A tyrosine, with its broad aromatic ring and polar tip, sits on a helix of neurturin, the target here. Leucines and alanines follow it along the helix, and a nearby strand carries arginines and another tyrosine.

The target is the protein from Clupeocephala: MRYMREKAKWRRSPDVSHSSRTSRRNRQKTKSRDCHLEKKELRVRDLDLGYDSDEIVLSKYCIGTCHSFYKNYDLALKALMDKGSISTKNVSSFPCCRPTRYETMSFMDAQNIWQTIKWLSAANCSCIS

The starting design is a 63-residue minibinder with two helices: NNSAFAGMSRARRQQLIDFLREHMADLREIIADLKESGAPKADIREVQNSYRAHRRILRALQQ

Folding the sequences together gives this model.
């Protein structure tokens, strides 16, 4: 079970001379499928929070797959857990794309009251198992 | 004891130790970011539980 976090990509990698060429091709093919932050304009009334406002807000959320995070290490760890060789309590065998940081969303409701919600919009996403 | 890891090479055991250490450091940063950004307590609790489970596995590998 393994995270493919931006941090892991960020630093310890002994990335070699040809990373720019490889990144260019892979970036074209798979960026929208991998776990990432997506944006959507929504009316406040469409958030199902009980506000009847037509104000448009930019909602950010996490979407995508975590299949590219599986490596030999993840498969080995999963095999050990499946055989009962290591405790599986609270260890997921499949990572999910989830918010790792939230940002504040603010809008004017139908009563002209300024509303602020801290947990509604994602600011960063990662695969979490 | 070592029965859970019988047959695992020392090199593969070290690879798992290194992976778990890196993974746990990532989980710590995620927990901090969730707390700082006001995430629901349930989200924070899930990652904390995952951290503790991985720590248990790491400790078993190091004994």
């Amino acid at each position: 079970m393994r995270y493919m976090r931006e941090k892991a990509k960020w630093r310890r990698s002994p990335d070699v001379s040809h990373s720019s060429r490889t990144s260019r091709r892979n970036r074209q093919k798979t960026k929208s499928r991998d776990c990432h932050l997506e944006k959507k304009e929504l009316r406040v009334r469409d958030l199902d929070l009980g506000y009847d406002s037509d104000e448009i807000v930019l909602s950010k959320y996490c979407i995508g797959t975590c299949h590219s995070f599986y490596k030999n290490y993840d498969l080995a760890l999963k095999a050990l857990m499946d055989k009962g060789s290591i405790s599986t309590k609270n260890v997921s065998s499949f990572p999910c794309c989830r918010p790792t940081r939230y940002e504040t969303m603010s809008f004017m409701d139908a009563q002209n009251i300024w509303q602020t919600i801290k947990w509604l919009s994602a600011a960063n996403c990662s695969c979490i198992s | 004891n070592n029965s859970a890891f019988a047959g695992m090479s020392r090199a593969r055991r070290q690879q798992l130790i290194d992976f778990l250490r890196e993974h746990m450091a990532d989980l710590r940063e995620i927990i901090a970011d969730l707390k700082e950004s006001g995430a629901p307590k349930a989200d924070i609790r899930e990652v904390q539980n995952s951290y503790r489970a991985h720590r248990r596995i790491l400790r078993a590998l190091q004994q």

Every structure and every change in binding described here is calculated by a computer model of the interface, and none is measured. Each mutant is compared with the parent sequence, meaning the best design so far.

The first mutant carries D33L and E36D, and its predicted binding is weaker. Both mutations lie in the binder's first helix, where one trades a negative charge for a hydrophobic side chain and the other shortens an acidic one. Neither the starting design nor the mutant can be placed reliably on the target, so contacts cannot explain the difference.

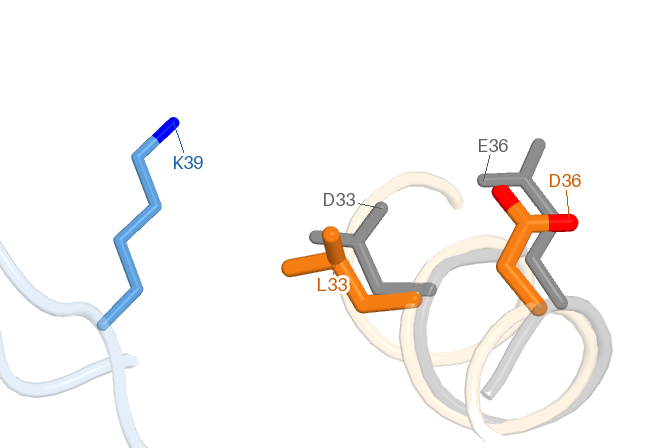
D33L and E36D near target Lys39, with the old binder overlaid on the new pose, old side chains in gray, new ones in orange and target residues in blue. Only one of the repeated predictions is pictured each time, with dashes for its possible hydrogen bonds; only those that persist from model to model count as bonds in the text.

With H23E alone, the design is expected to be a weaker binder. A mostly neutral ring in the first helix gives way to a carboxylate, but again there is no trustworthy pose to interpret. The starting design remains the parent sequence.

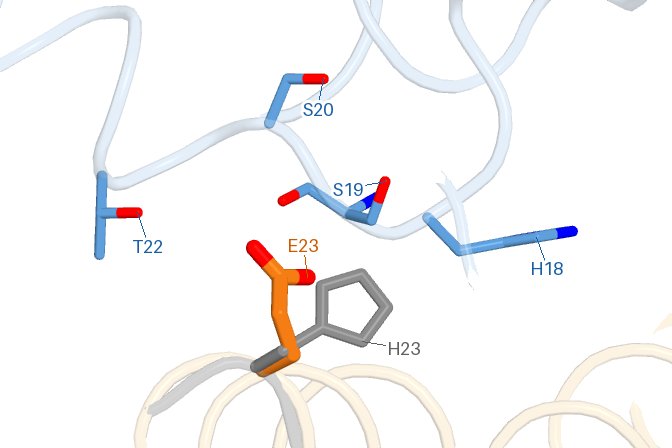
H23E in an overlay beside target His18, Ser19, Ser20 and Thr22.

E22M, A53M and I57V come together, and predicted binding is stronger. The binder now takes a definite position. On its second helix, Met53 rests against target Leu77, Ile86 and Val91, while Val57 meets target Tyr73, Leu77 and Leu80. A flexible methionine and a compact valine plausibly suit this hydrophobic patch. Binder Met22, on the first helix, makes no lasting contact, though the three effects are not separated here. All three mutations enter the parent sequence.

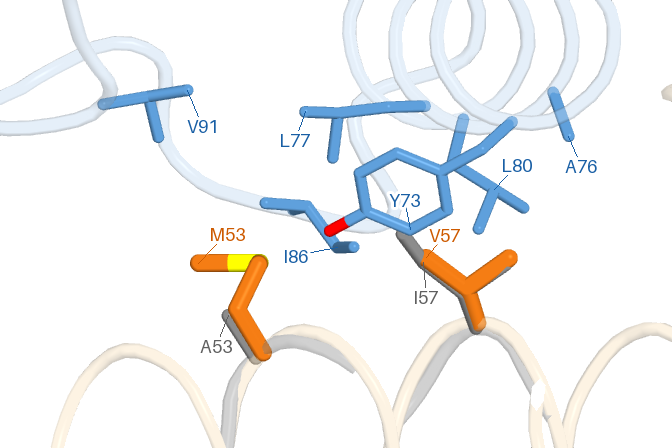
I57V and A53M in an overlay with target Tyr73, Ala76, Leu77, Leu80, Ile86 and Val91.

After L16A, predicted binding is much weaker. In the parent sequence, Leu16 of the first helix lies against target Tyr70, Asn72 and Tyr73. Alanine offers only a methyl group, probably too little to cover that surface, and the mutant has no dependable pose. Leucine stays.

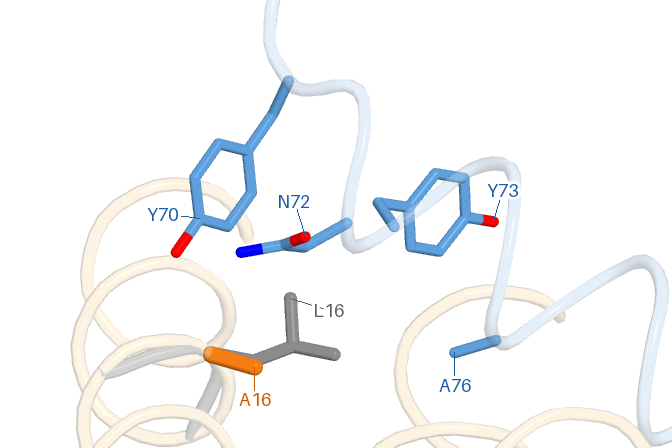
L16A laid onto the earlier pose, with target Tyr70, Asn72, Tyr73 and Ala76.

The mutant combining H23E and R56I is expected to be a stronger binder. Where binder His23 has no steady partner, Glu23 forms a salt bridge with target Arg24 and touches Tyr70. On the second helix, Arg56 gives up a hydrogen bond to the backbone of target Ser85 and its packing against Ile86, which Ile56 only grazes. The binder also shifts, bringing its Phe5, Met8 and Arg12 to target Trp10. Since H23E alone is unfavorable in the starting design, either its value depends on context or R56I supplies the gain. Both are carried forward.

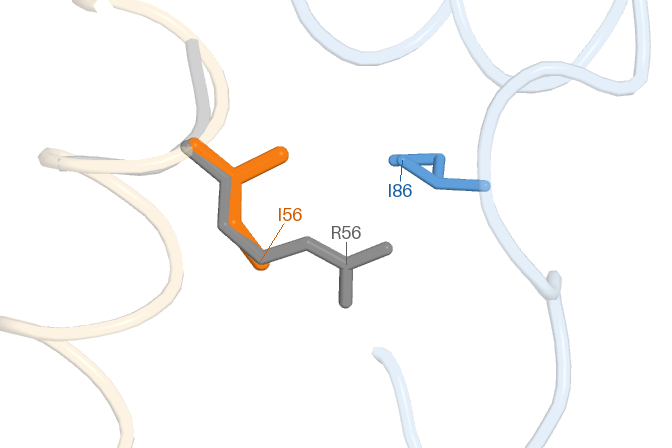
R56I in an overlay beside target Ile86.

E23F with E46W leaves predicted binding about the same. Binder Phe23 keeps the contact with target Tyr70 but cannot pair with Arg24. On the second helix, Trp46 replaces a salt bridge to target Arg98 with packing against Arg98, Ile128 and Ser129, and binder Asp43 takes over the charge pairing. The gains may simply offset the losses, and the parent sequence is retained.

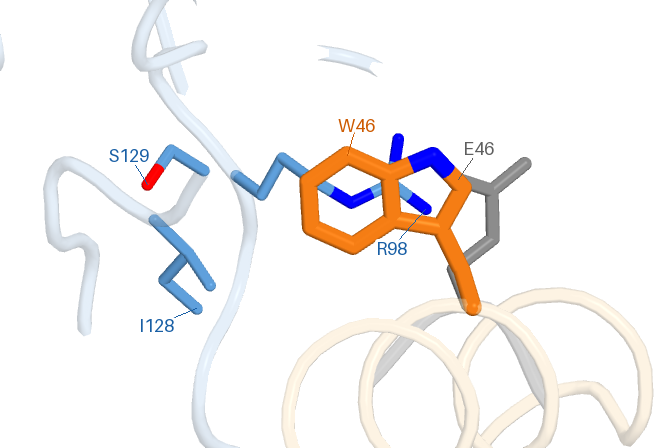
E46W with target Arg98, Ile128 and Ser129.

For M22E and D33N, the prediction shows little change in binding. Binder Glu22 reaches target Arg21 and forms a salt bridge with Arg24, contacts that methionine lacks. Meanwhile binder Asn33 holds target Arg101 through a hydrogen bond and packing, in place of aspartate's salt bridge. One charge pair appears as another disappears, which could explain the tie. Neither mutation is kept.

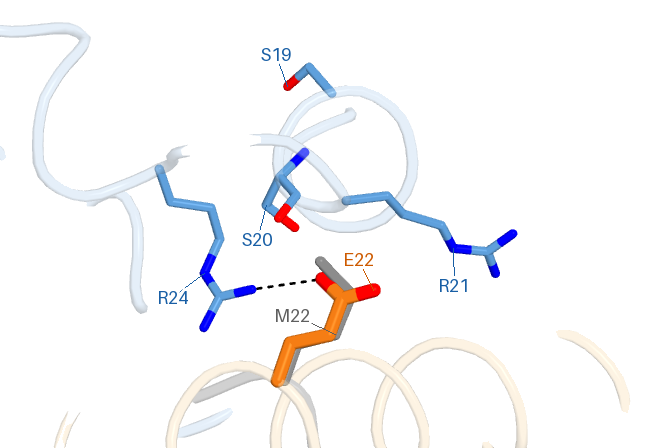
M22E with target Ser19, Ser20, Arg21 and Arg24.

Pairing L34Q with V57I makes predicted binding far weaker. In the parent sequence, Leu34 of the first helix covers target Thr100 and Tyr102, and Val57 sits among target Tyr73, Leu77 and Leu80. The mutant cannot be positioned with confidence. Glutamine may be too polar for the first patch, or isoleucine too bulky for the second. The starting design also has Ile57 and an uncertain pose, which is suggestive but does not isolate the cause.

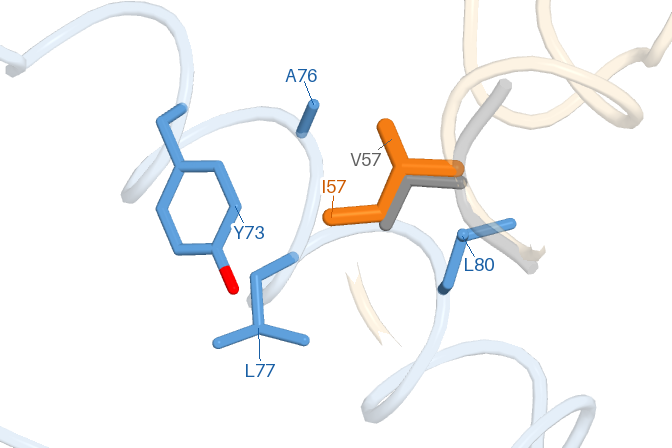
V57I among target Tyr73, Ala76, Leu77 and Leu80.

On its own, M22E is expected to bind about as well as the parent sequence. This time neither side chain holds a steady contact, so the earlier salt bridge from Glu22 looks unreliable. The binder moves away from target Trp10 and gains contacts with target Tyr70, Asn72 and Tyr73. Position 22 seems to matter little in this background, and methionine remains.

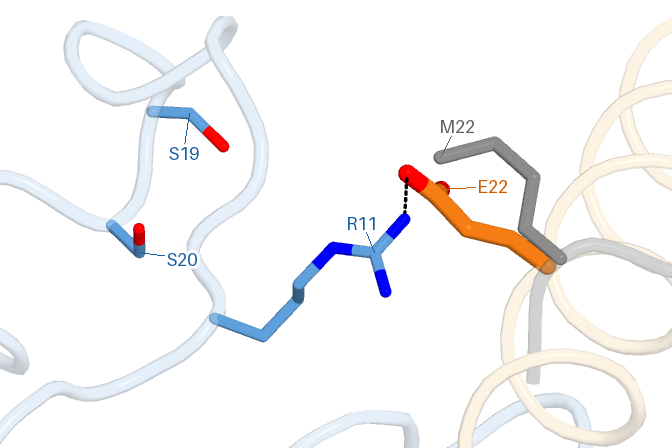
M22E near target Arg11, Ser19 and Ser20.

A mutant with A4E, D33K and V57D is expected to be a much weaker binder. It has no reliable pose, and each mutation has a plausible cost. Ala4, in the binder's opening loop, fits against target Ala79 and Lys83, where glutamate needs more room. Lys33 puts a positive charge where aspartate pairs with target Arg101. Asp57 brings a carboxylate to the hydrophobic patch, where shedding its water would be costly. The blame cannot be divided among them.

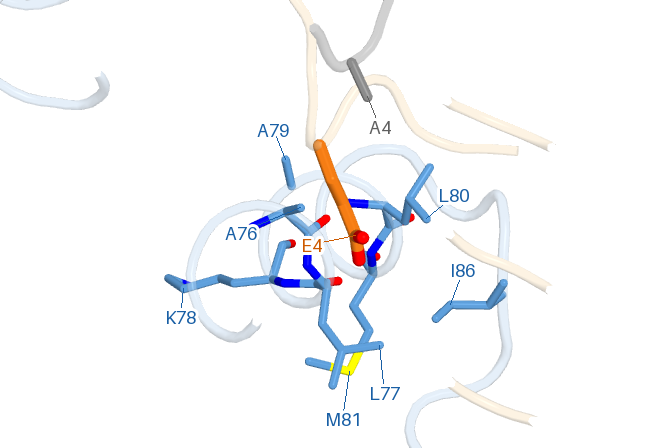
A4E laid onto the earlier pose, with target residues including Ala76, Ala79, Leu80 and Ile86.

Predicted binding is far weaker with L34I and H54I. The parent sequence sets Leu34 against target Thr100 and Tyr102, and His54 of the second helix against target Tyr73, whereas the mutant's placement is uncertain. Isoleucine branches closer to the backbone than leucine and lacks histidine's flat ring, so either substitution could spoil a fit. Hydrophobic character alone does not guarantee a suitable shape.

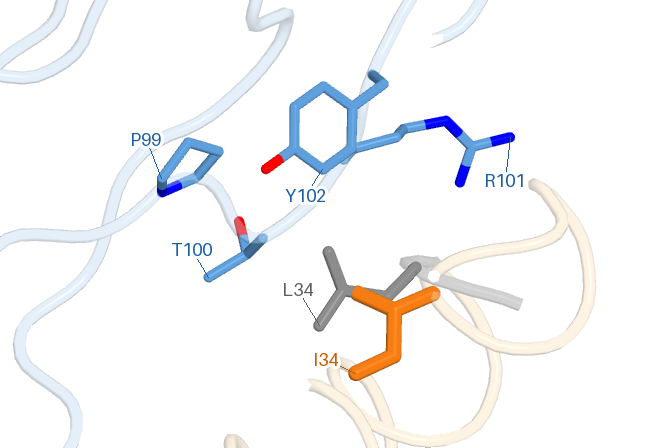
L34I with target Pro99, Thr100, Arg101 and Tyr102.

I30Q and S37Y together give much weaker predicted binding. Both lie on the binder's first helix, where Ile30 contacts target Thr100 and Ile128, and Ser37 tucks against target Arg101 and Tyr102, hydrogen bonding to the latter's backbone. No convincing pose emerges for the mutant. Glutamine may disturb the nonpolar packing, and tyrosine may be too large for the close approach that serine allows. The parent sequence stands.

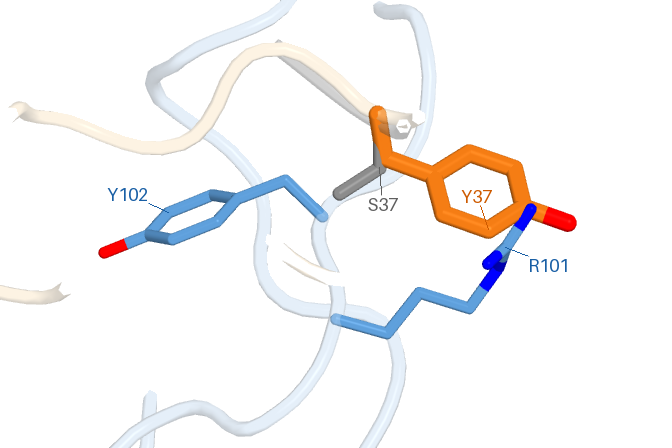
S37Y laid onto the earlier pose, beside target Arg101 and Tyr102.

M8I makes essentially no difference to predicted binding. This binder loop position leans on target Trp10 with either side chain, suggesting that the indole ring accepts both nonpolar shapes. Met8 is retained.

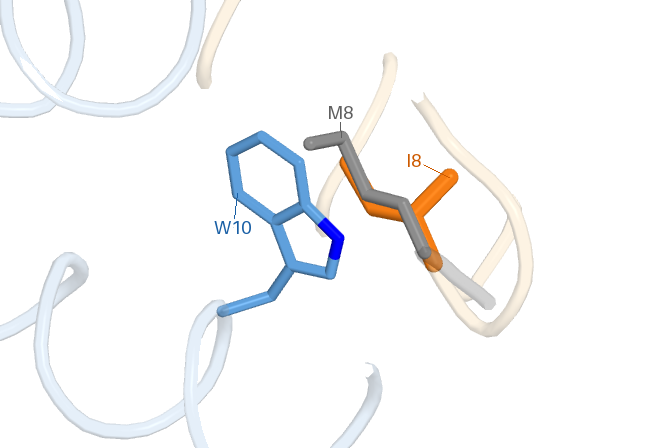
M8I beside target Trp10.

With L16I and E29Y, expected binding is roughly unchanged. Binder Ile16 touches target Asn72 just as leucine does, while Tyr29, further along the first helix, loses glutamate's salt bridge to target Arg25 and finds no steady replacement. The pose shifts away from target Trp10, with binder Phe5 reaching target Ala79 and binder Val57 reaching target Ala76. Set beside L16A, this suggests that position 16 needs bulk more than one exact shape. Neither mutation is adopted.

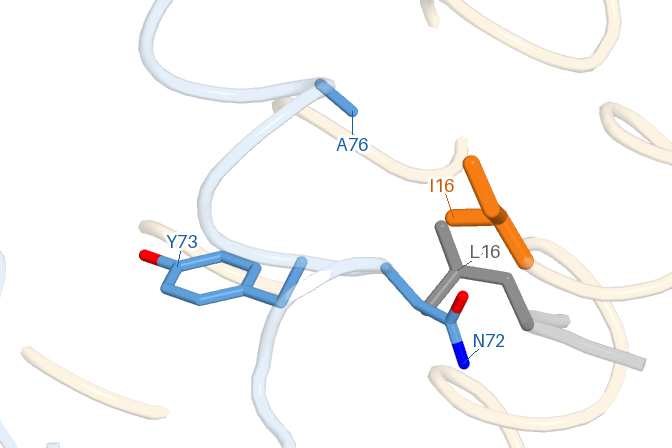
L16I with target Asn72, Tyr73 and Ala76.

The F19G mutant is expected to be a much stronger binder. Phe19, in the first helix, rests on target Tyr70, whereas glycine only brushes target Asn72. The binder settles differently: its Phe5 and Met8 leave target Trp10, Phe5 meets target Ala79, and its Leu20 and Glu23 reach target Asn72 and Lys71, respectively. Glycine usually destabilizes a helix, so a reasonable inference is that removing the ring lets neighboring residues fit well enough to outweigh that cost. F19G joins the parent sequence.

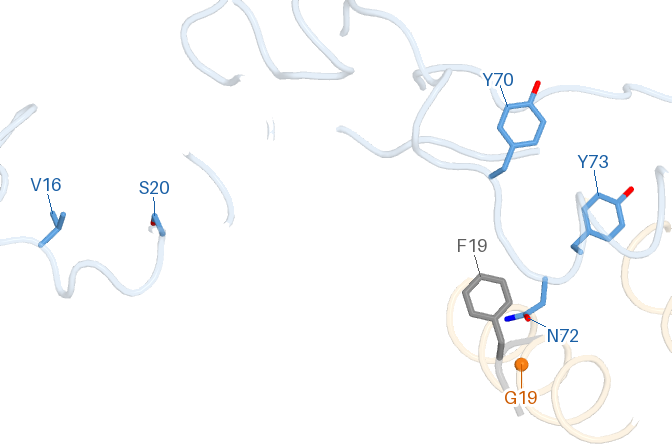
F19G with target Val16, Ser20, Tyr70, Asn72 and Tyr73.

When N1D, S37N and A60V are combined, predicted binding is much weaker. Binder position 1 has no stable contact either way, and position 60, on the second helix, touches target Leu80 as alanine or valine. Asn37 loses serine's packing on target Arg101 and Tyr102 and its backbone hydrogen bond, touching target Lys118 instead. Binder Ala4 and Phe5 also lose contacts on the target helix. The lost hydrogen bond is a plausible cause, but so is crowding by Val60. These mutations are dropped.

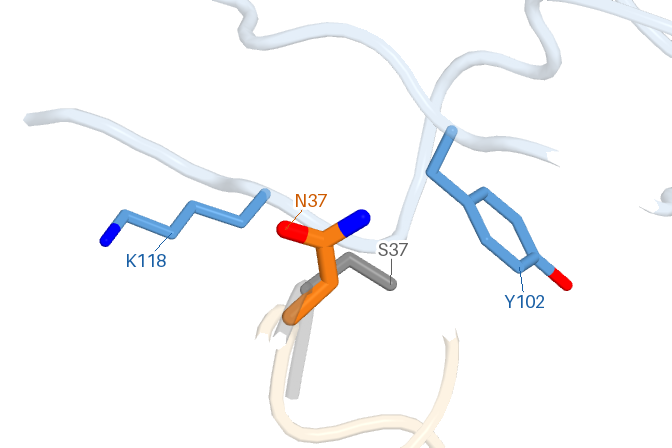
S37N in an overlay with target Tyr102 and Lys118.

The best design overall carries F19G, E22M, H23E, A53M, R56I and I57V. Its interface is modelled with confidence, and its predicted binding is far stronger than that of the starting design.

Its sequence is: NNSAFAGMSRARRQQLIDGLRMEMADLREIIADLKESGAPKADIREVQNSYRMHRIVLRALQQ

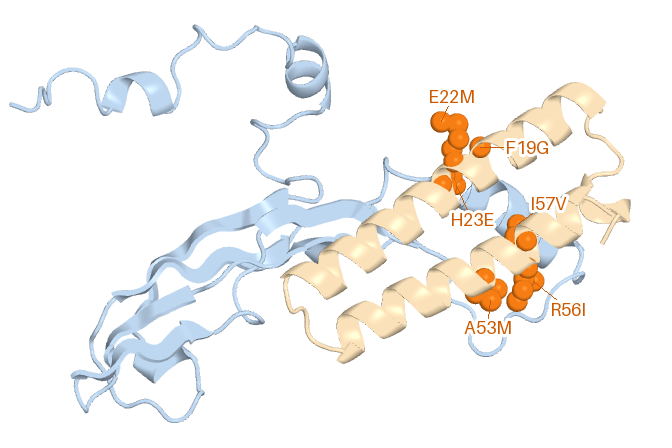
The whole final complex, with the target in pale blue, the binder in pale orange and side chains that differ from the start as orange spheres.

The predictions favor a binder that covers two neighboring surfaces of neurturin. The first is the largely hydrophobic helix face of Tyr73, Ala76, Leu77 and Leu80. The binder meets it with a compact Val57, a flexible Met53 and the ring of His54, bordered by nonpolar Ala4, Phe5, Ala60 and Leu61. Around target Asn72, the favored binder has substantial aliphatic side chains at 16 and 20, glycine in place of a ring at 19, and Glu23, which hydrogen bonds to target Asn72 and the backbone of Tyr73.

The second surface comprises the target strand from Arg98 to Tyr102, together with Ile128. Here binder Ile30 and Leu34 supply nonpolar packing, a small Ser37 reaches the target backbone, and Asp43 hydrogen bonds to target Tyr102. Binder Asp33 and Glu36 pair with target Arg101, and binder Glu46 with target Arg98, although individual salt bridges appear exchangeable.

Binder positions 8, 22 and 29 tolerate the alternatives tried. The predictions argue against shrinking position 16 to alanine or restoring phenylalanine at 19. With less certainty, because those mutations come in groups, they also disfavor charge or extra bulk at 57, glutamine at 30 or 34, isoleucine at 34 or 54, lysine or leucine at 33, and side chains larger than serine at 37.